Scientist: The target is a prenyltransferase.
Target sequence: MDREKLIETLRKASPAHGDYETNILNGAYDNNWPVWYAAYVVGVLGMEAIKPAKLTRLLIEAYEEHQKQNPDADWPTFYADYIINNLT
Starting nanobody, the first parent, numbered straight along the chain: QVQLVESGGGVVQAGGSLRLSCAASGSIDYIRSMAWYRQAPGNVRRLVAAIRSGDGSTNYEDSVRGRFTISRDNAENTVSLQMNSLKPEDTAIYYCNVIYKSNGPAPYEESWGQGTQVTVSS

The two are predicted to dock like this:
């Protein structure tokens, strides 16, 4: 999995998801954001890169670890590194 | 964290115009809306105008509709309020407001500017 492409994809996923929450969910917060982000990333990177269920779990874990370890770190970089380091 | 920097307030005669500006900076993943509120002495802070991301829809307090125009510069994360045909009753402290996402897919946050005084003399 290409680290820089994953970082870029995650960085773009947030504003795309924001538009979805704002304009489709009429401003409601999407508590299922890990599923949405996983689908977005798989859609960009391809289904051979990672299974959607595994990526959903890794996104949940990355969120938790980011908040614990360094909430001020650039989150797409932190998440991408976490995902790559935990593929196996 | 987001910092809001407001400008453009001042003293103007009735019938005059002012343009308020507010720039948002810091860790911003997505801005849902930017808005202007105002607070006259002895009153609560009230919405004047707001603009939403996506469709760019706007909302105005009835008393300013047709006189005030809110606009957003996407490249600068800046919101402006063009205030025309100003009246003494428009005298207030005007506050910039932003609803946004910062670092990560965390819940939305709200930030306020320090306020800028607008005084309309007769």
Everything here, structures and binding outcomes alike, is computed by a model from its own view of the interface, not measured. Give me a call on D29N with R32K, both in CDR1: keep, cut, or indifferent?

Colleague: Cut; binding is predicted to worsen. In the parent, D29 packs against the target's S14 and W75 and hydrogen-bonds to W75. R32 packs on T22 and G27, with hydrogen bonds to T22 and the backbone of G27. The model can't place the mutant reliably, so its new contacts are unknown. N29 is about the size of aspartate but has no charge, which may matter; K32 keeps its charge. The pair can't be separated here, and the parent stays.

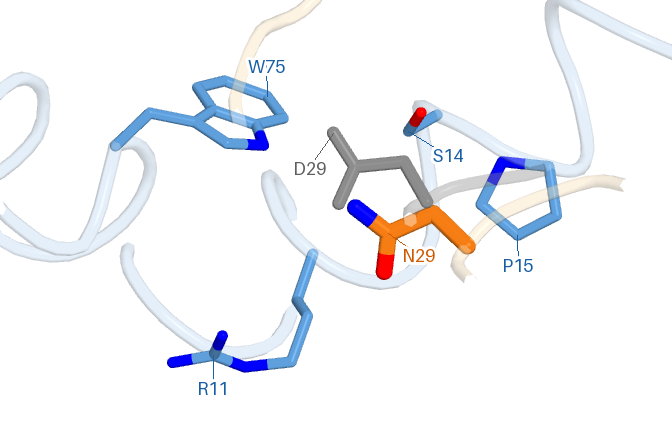
Close-up of D29N, with the old side chain gray, the new one orange, and target residues including S14 and W75 blue. Throughout, dashed lines are the polar contacts of just the one model drawn; the discussion ignores those that don't recur across predictions.

Scientist: What's the binding verdict on Y30P in CDR1 together with G104Y in CDR3?

Colleague: Unfavorable: much weaker binding is predicted. The parent's Y30 packs on the target's P15, G18 and D19, and hydrogen-bonds to D19, T22 and the backbone of G18. G104 only comes near W75. Proline has no aromatic ring and no side-chain hydrogen bond to offer, so P30 probably gives up much of that. Y104 puts a large side chain where there was none. No dependable pose exists to show which hurts more. The parent stays.

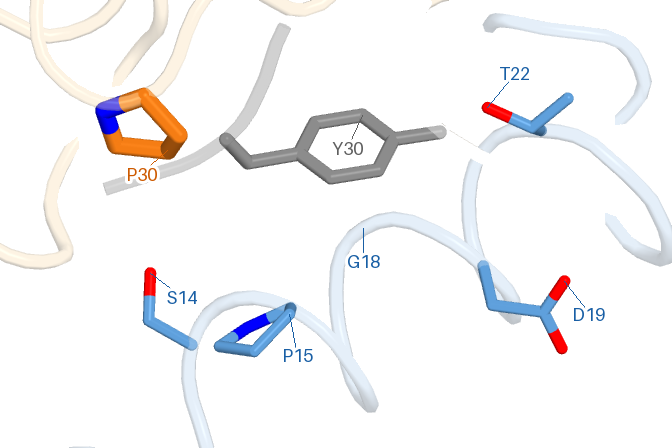
Close-up of Y30P, with target residues S14, P15, G18, D19 and T22.

Scientist: Is D29R, on its own in CDR1, expected to increase the affinity of the binder for the target?

Colleague: No; a decrease is expected. This mutant isolates position 29, where the parent's aspartate touches the target's S14 and W75. Arginine is longer and reverses the charge, a likely reason for the loss, though the mutant's placement is too uncertain to show what R29 does instead. The parent stays.

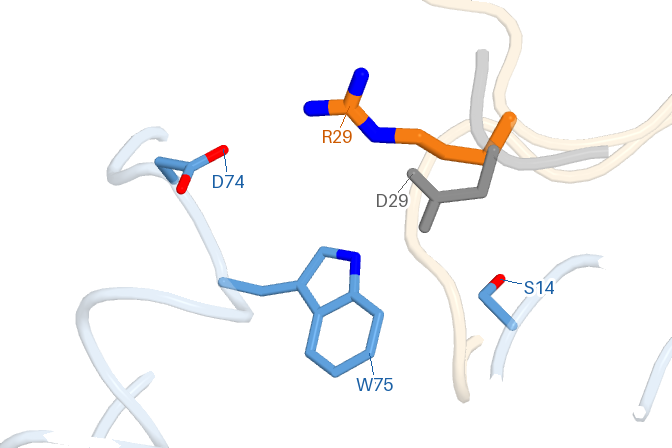
Close-up of D29R, with target residues S14, D74 and W75.

Scientist: Give me a call on Y30W in CDR1 with N103S in CDR3: keep, cut, or indifferent?

Colleague: Keep; binding is predicted to improve. W30 still packs on the target's P15, G18 and D19, and now on T22 as well. It keeps hydrogen bonds to T22 and the backbone of G18 but loses the one to D19. S103 gives up N103's hydrogen bond to the backbone of P71 while still packing on W75. Nearby, the binder's P105 gains packing on W75, and R32 loses its hydrogen bond to T22. Tryptophan's larger aromatic surface may help, but the two substitutions came together. Both carry forward into the new parent.

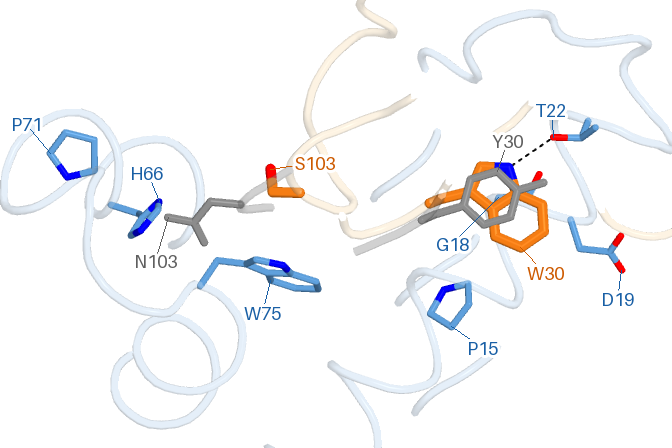
Close-up of Y30W and N103S, with target residues including P15, G18, D19, T22, P71 and W75.

Scientist: What's the binding verdict on D55G in CDR2 with S103T in CDR3?

Colleague: Favorable: stronger binding is predicted. The contacts don't explain it, though. Residue 55 merely sits near the target's N23 before and after, and residue 103 packs on W75 either way. The one listed change is a loss, R52's hydrogen bond to N23. Neither substitution can be credited alone; both carry forward, so the parent now has G55 and T103.

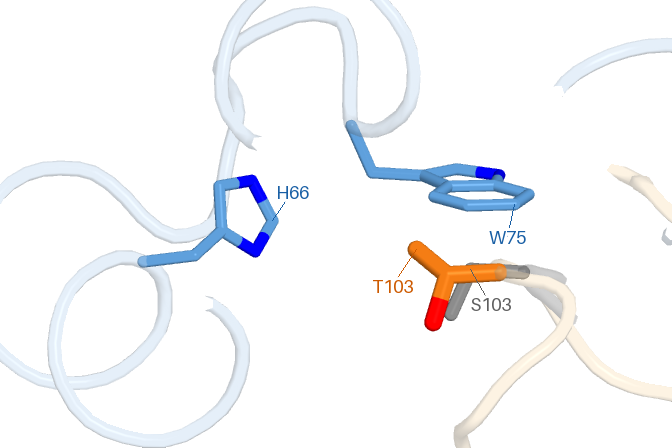
Close-up of S103T, with target residues H66 and W75.

Scientist: Is G104I with Y108R, both in CDR3, expected to increase the affinity of the binder for the target?

Colleague: No; a large decrease is expected. G104 lies close to the target's S14, Y37 and W75 without packing firmly on any of them. Y108 packs on E21 and Y29 and hydrogen-bonds to E21. R108 could in principle pair with the acidic E21, but it loses the aromatic ring, and I104 adds bulk in a close-fitting spot. The model settles on no trustworthy pose, so the blame can't be divided. The parent stays.

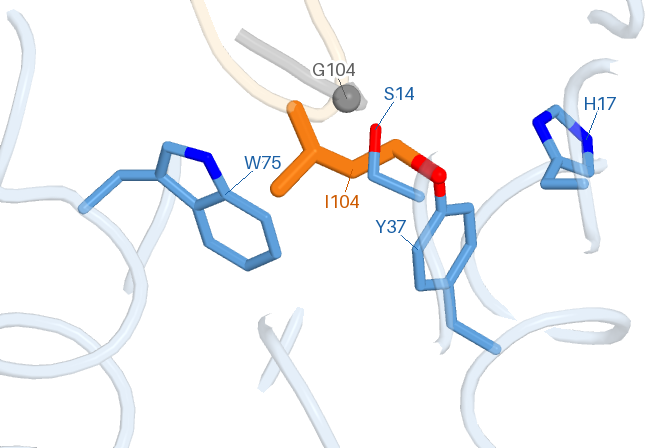
Close-up of G104I, with target residues S14, H17, Y37 and W75.

Scientist: Give me a call on D29F in CDR1 with G104V in CDR3: keep, cut, or indifferent?

Colleague: Cut; binding is predicted to worsen sharply. In this parent, D29 hydrogen-bonds to the target's S14 and W75. Phenylalanine's side chain can't replace those bonds, and V104 adds bulk near S14, Y37 and W75. Either could contribute, and the mutant's own contacts can't be read with any confidence. The parent stays.

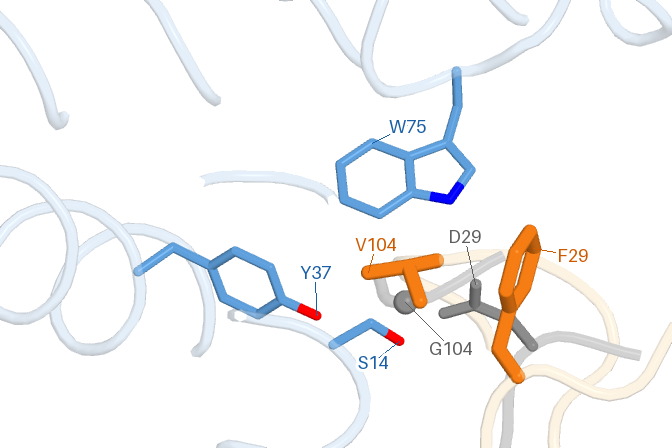
Close-up of D29F and G104V, with target residues S14, Y37 and W75.

Scientist: What's the binding verdict on D29W in CDR1 with G104F in CDR3?

Colleague: Unfavorable: much weaker binding is predicted. The same two positions change, this time to still larger aromatics. W29 lacks aspartate's charge, and F104 needs room beside the target's S14, Y37 and W75 that may not exist. The predicted placement is again unreliable, and the two effects remain tangled. The parent stays.

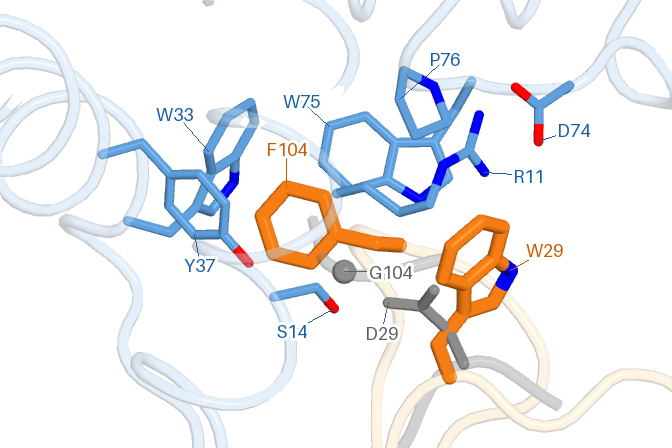
Close-up of D29W and G104F, with target residues including S14, W33, Y37 and W75.

Scientist: Is G55Y in CDR2 with P105S in CDR3 expected to increase the affinity of the binder for the target?

Colleague: No; a large decrease is expected. P105 packs among the target's W33, Y63, W75 and Y79, and its backbone hydrogen-bonds to Y29. Serine is smaller and polar, so it probably fills that aromatic pocket poorly. G55 only sits near N23, and what Y55 does there is unclear without a solid pose. The parent stays.

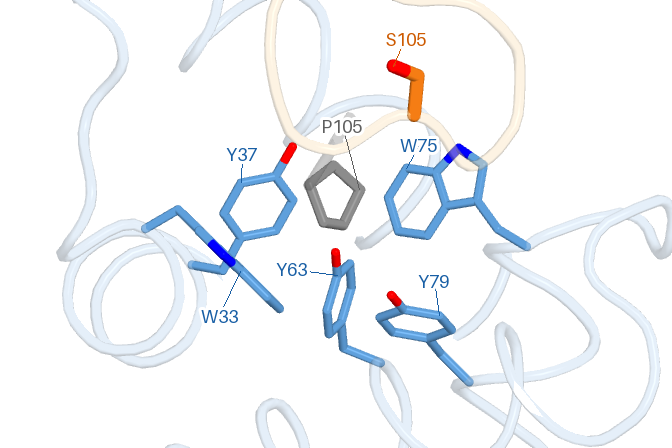
Close-up of P105S, laid onto the earlier design's pose, with target residues W33, Y37, Y63, W75 and Y79.

Scientist: Give me a call on G54D in CDR2 with G104R in CDR3: keep, cut, or indifferent?

Colleague: Cut; binding is predicted to worsen sharply. G54 is near the target's D19 and N23, so D54 would bring a negative charge close to D19, which is likely unwelcome. R104 puts a long, charged side chain beside S14, Y37 and W75. Neither is tested alone, and the mutant's pose is too doubtful to interpret. The parent stays.

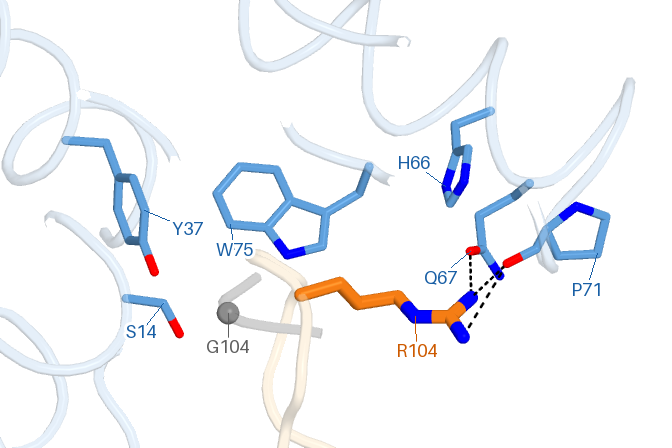
Close-up of G104R, with target residues including S14, Y37, H66, Q67 and W75.

Scientist: What's the binding verdict on G104Q in CDR3, by itself?

Colleague: Unfavorable: much weaker binding is predicted. This time the pose is readable, and Q104 looks busy: it packs on the target's S14 and W75 and hydrogen-bonds to H17 and Y37. But its neighbors pay. T103 stops packing on W75, P105 loses its backbone hydrogen bond to Y29, and Y108 no longer packs on Y29. The added side chain probably displaces the loop around it. The parent stays.

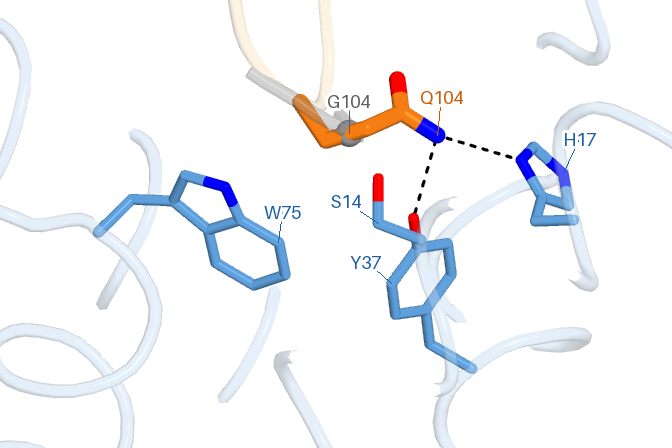
Close-up of G104Q, with target residues S14, H17, Y37 and W75.

Scientist: Is R52V in CDR2 with T103P in CDR3 expected to increase the affinity of the binder for the target?

Colleague: No; a decrease is expected. R52 packs on the target's T22 and hydrogen-bonds to its backbone. Valine's side chain can't make that bond, and V52 is merely close to T22 and N23. P103 loses T103's packing on W75. P105 also stops packing on W75 and Y79, and Y108 on Y29, while D29 gains packing on S14. The losses fit the outcome but can't be assigned to one substitution. The parent stays.

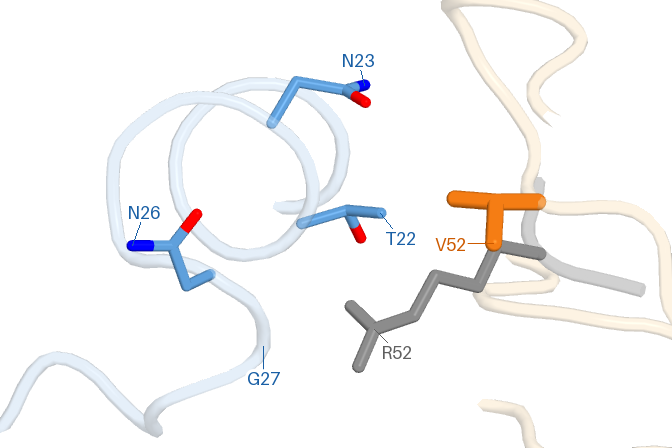
Close-up of R52V, with target residues T22, N23, N26 and G27.

Scientist: Give me a call on P107E in CDR3: keep, cut, or indifferent?

Colleague: Keep; binding is predicted to improve. P107 was only near the target's Y29, whereas E107 packs on Y63. K101 gains hydrogen bonds to S14, both side chain and backbone. In exchange, W30 loses its hydrogen bonds to T22 and the backbone of G18, and D29 trades its hydrogen bond to S14 for packing there. The new CDR3 contacts plausibly outweigh those losses. This substitution was made alone, so the gain is its own, and E107 joins the parent.

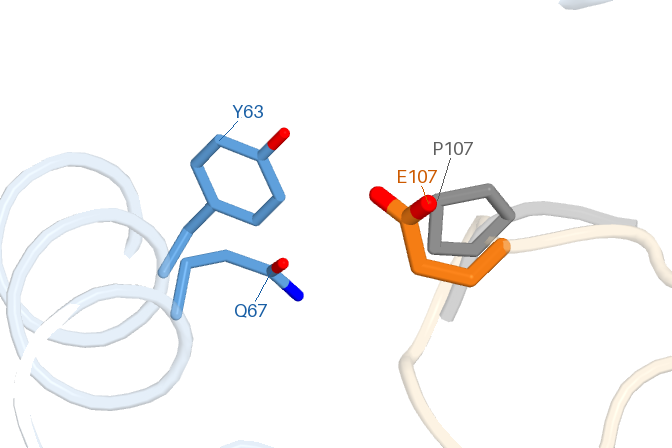
Close-up of P107E, the old binder laid onto the new pose, with target residues Y63 and Q67.

Scientist: What's the binding verdict on P105E in CDR3?

Colleague: Unfavorable: much weaker binding is predicted. In the current parent, P105 packs on the target's W33, Y37, W75 and Y79, and its backbone hydrogen-bonds to Y37. Burying a charged glutamate among those aromatics is probably costly. The model offers no convincing pose for the mutant, but the substitution is isolated, so the loss belongs to it. The parent stays.

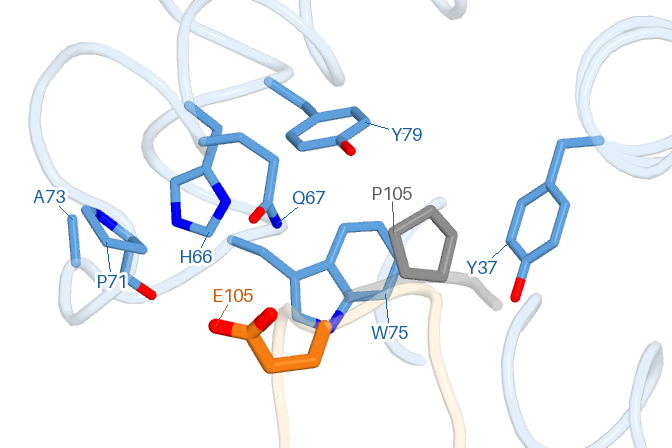
Close-up of P105E, laid onto the earlier design's pose, with target residues including Y37, H66, W75 and Y79.

Scientist: Is W30I in CDR1 with G54Y in CDR2 expected to increase the affinity of the binder for the target?

Colleague: No; a large decrease is expected. W30 packs on the target's P15, G18 and D19. Isoleucine is nonpolar too, but smaller and not aromatic, so it probably covers less of that surface. Y54 adds bulk where glycine sat near D19, T22 and N23. With no firm pose, their shares stay unknown. The parent stays.

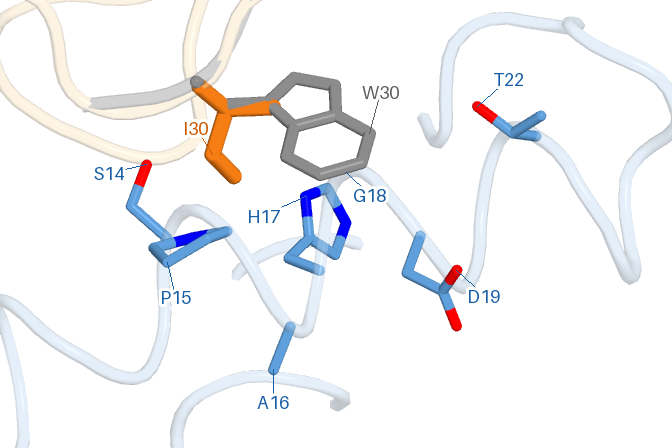
Close-up of W30I, laid onto the earlier design's pose, with target residues including P15, G18, D19 and T22.

Scientist: Give me a call on W30F in CDR1 with P105M in CDR3: keep, cut, or indifferent?

Colleague: Cut; binding is predicted to worsen sharply. F30 stays aromatic but is smaller than tryptophan against the target's P15, G18 and D19. M105 stays nonpolar, yet it is longer and more flexible than the proline packed among W33, Y37, W75 and Y79. Either change could be harmful, and the uncertain pose doesn't separate them. The parent stays.

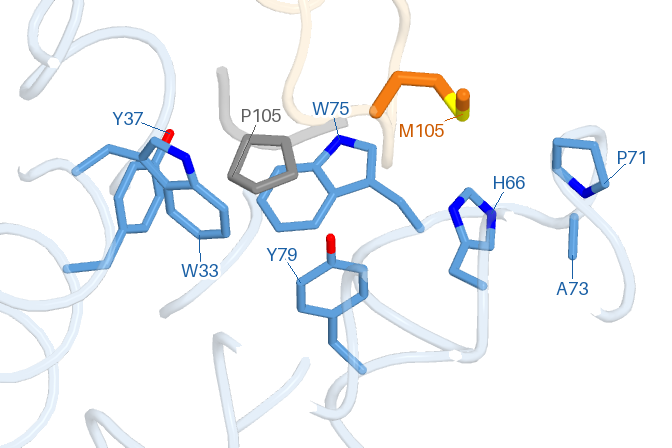
Close-up of P105M, laid onto the earlier design's pose, with target residues including W33, Y37, W75 and Y79.

Scientist: What's the binding verdict on P105Y in CDR3?

Colleague: Unfavorable: much weaker binding is predicted, despite plenty of contacts. Y105 packs on the target's W33, Y63, W75 and Y79, hydrogen-bonds to H66, and makes a backbone hydrogen bond to Y29. However, the whole pose shifts. W30 regains hydrogen bonds to T22 and the backbone of G18, but D29 loses its bond to W75 and K101 its bond to the backbone of S14. Tyrosine is probably too large to fit without moving the binder. The parent stays.

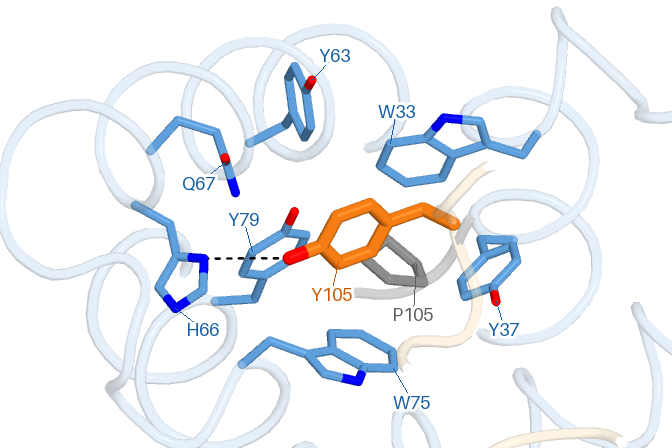
Close-up of P105Y, with target residues including W33, Y63, H66, W75 and Y79.

Scientist: Is D29S with R32L, both in CDR1, expected to increase the affinity of the binder for the target?

Colleague: No; a large decrease is expected. S29 hydrogen-bonds to the target's S14 but loses D29's bond to W75. L32 has no charge and can't keep R32's hydrogen bond to the backbone of G27. K101 swaps a hydrogen bond to S14 for a salt bridge with E21, and W30 regains bonds to T22 and the backbone of G18. Against that, A106 loses its backbone hydrogen bond to Y29, and Y108 its packing there. The two substitutions can't be told apart, and the parent stays.

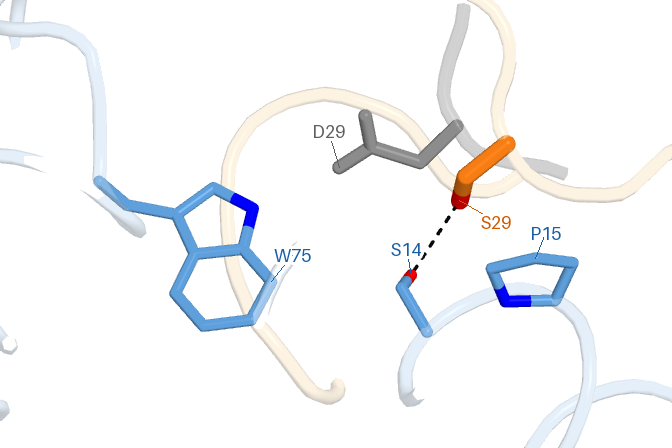
Close-up of D29S, with target residues S14, P15 and W75.

Scientist: So which design comes out on top?

Colleague: The parent carrying Y30W, D55G, N103T and P107E, predicted to bind far better than the starting nanobody.
Best design: QVQLVESGGGVVQAGGSLRLSCAASGSIDWIRSMAWYRQAPGNVRRLVAAIRSGGGSTNYEDSVRGRFTISRDNAENTVSLQMNSLKPEDTAIYYCNVIYKSTGPAEYEESWGQGTQVTVSS

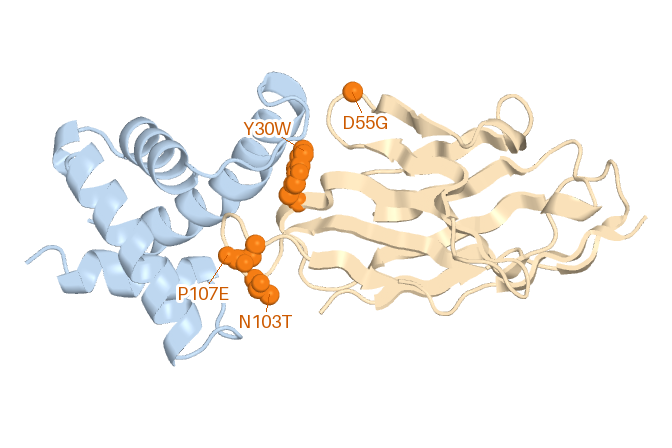
The whole final complex, target pale blue and binder pale orange, with side chains that differ from the start as orange spheres.

Scientist: What does this target want from a binder?

Colleague: The predictions favor a compact, nonpolar proline at 105, set among the target's W33, Y37, W75 and Y79. Glutamate and tyrosine each fail there alone; serine and methionine fail in pairs. Next to it, 104 should stay glycine: glutamine alone is costly, and every larger residue tried in a pair also loses.

At 29, keep aspartate near S14 and W75. Arginine alone is worse, and no replacement in a pair helps. At 30, a large aromatic facing P15, G18 and D19 looks best, with tryptophan favored, though it was never tested alone. Glutamate at 107, packing on Y63, is the one gain that is clearly isolated.

Other lessons are softer. Arginine at 32 and 52, tyrosine at 108, and glycine at 54 and 55 look worth keeping, but they were changed only alongside other positions. Threonine at 103 suits the spot by W75, for reasons the contacts don't show. K101, bonded to S14, H17 and Y37, looks important but was never varied.

Above all, avoid bulk at 104, charge or bulk at 105, and judging a mutant by its number of contacts: Q104 and Y105 both make new ones and are still predicted to bind much more weakly.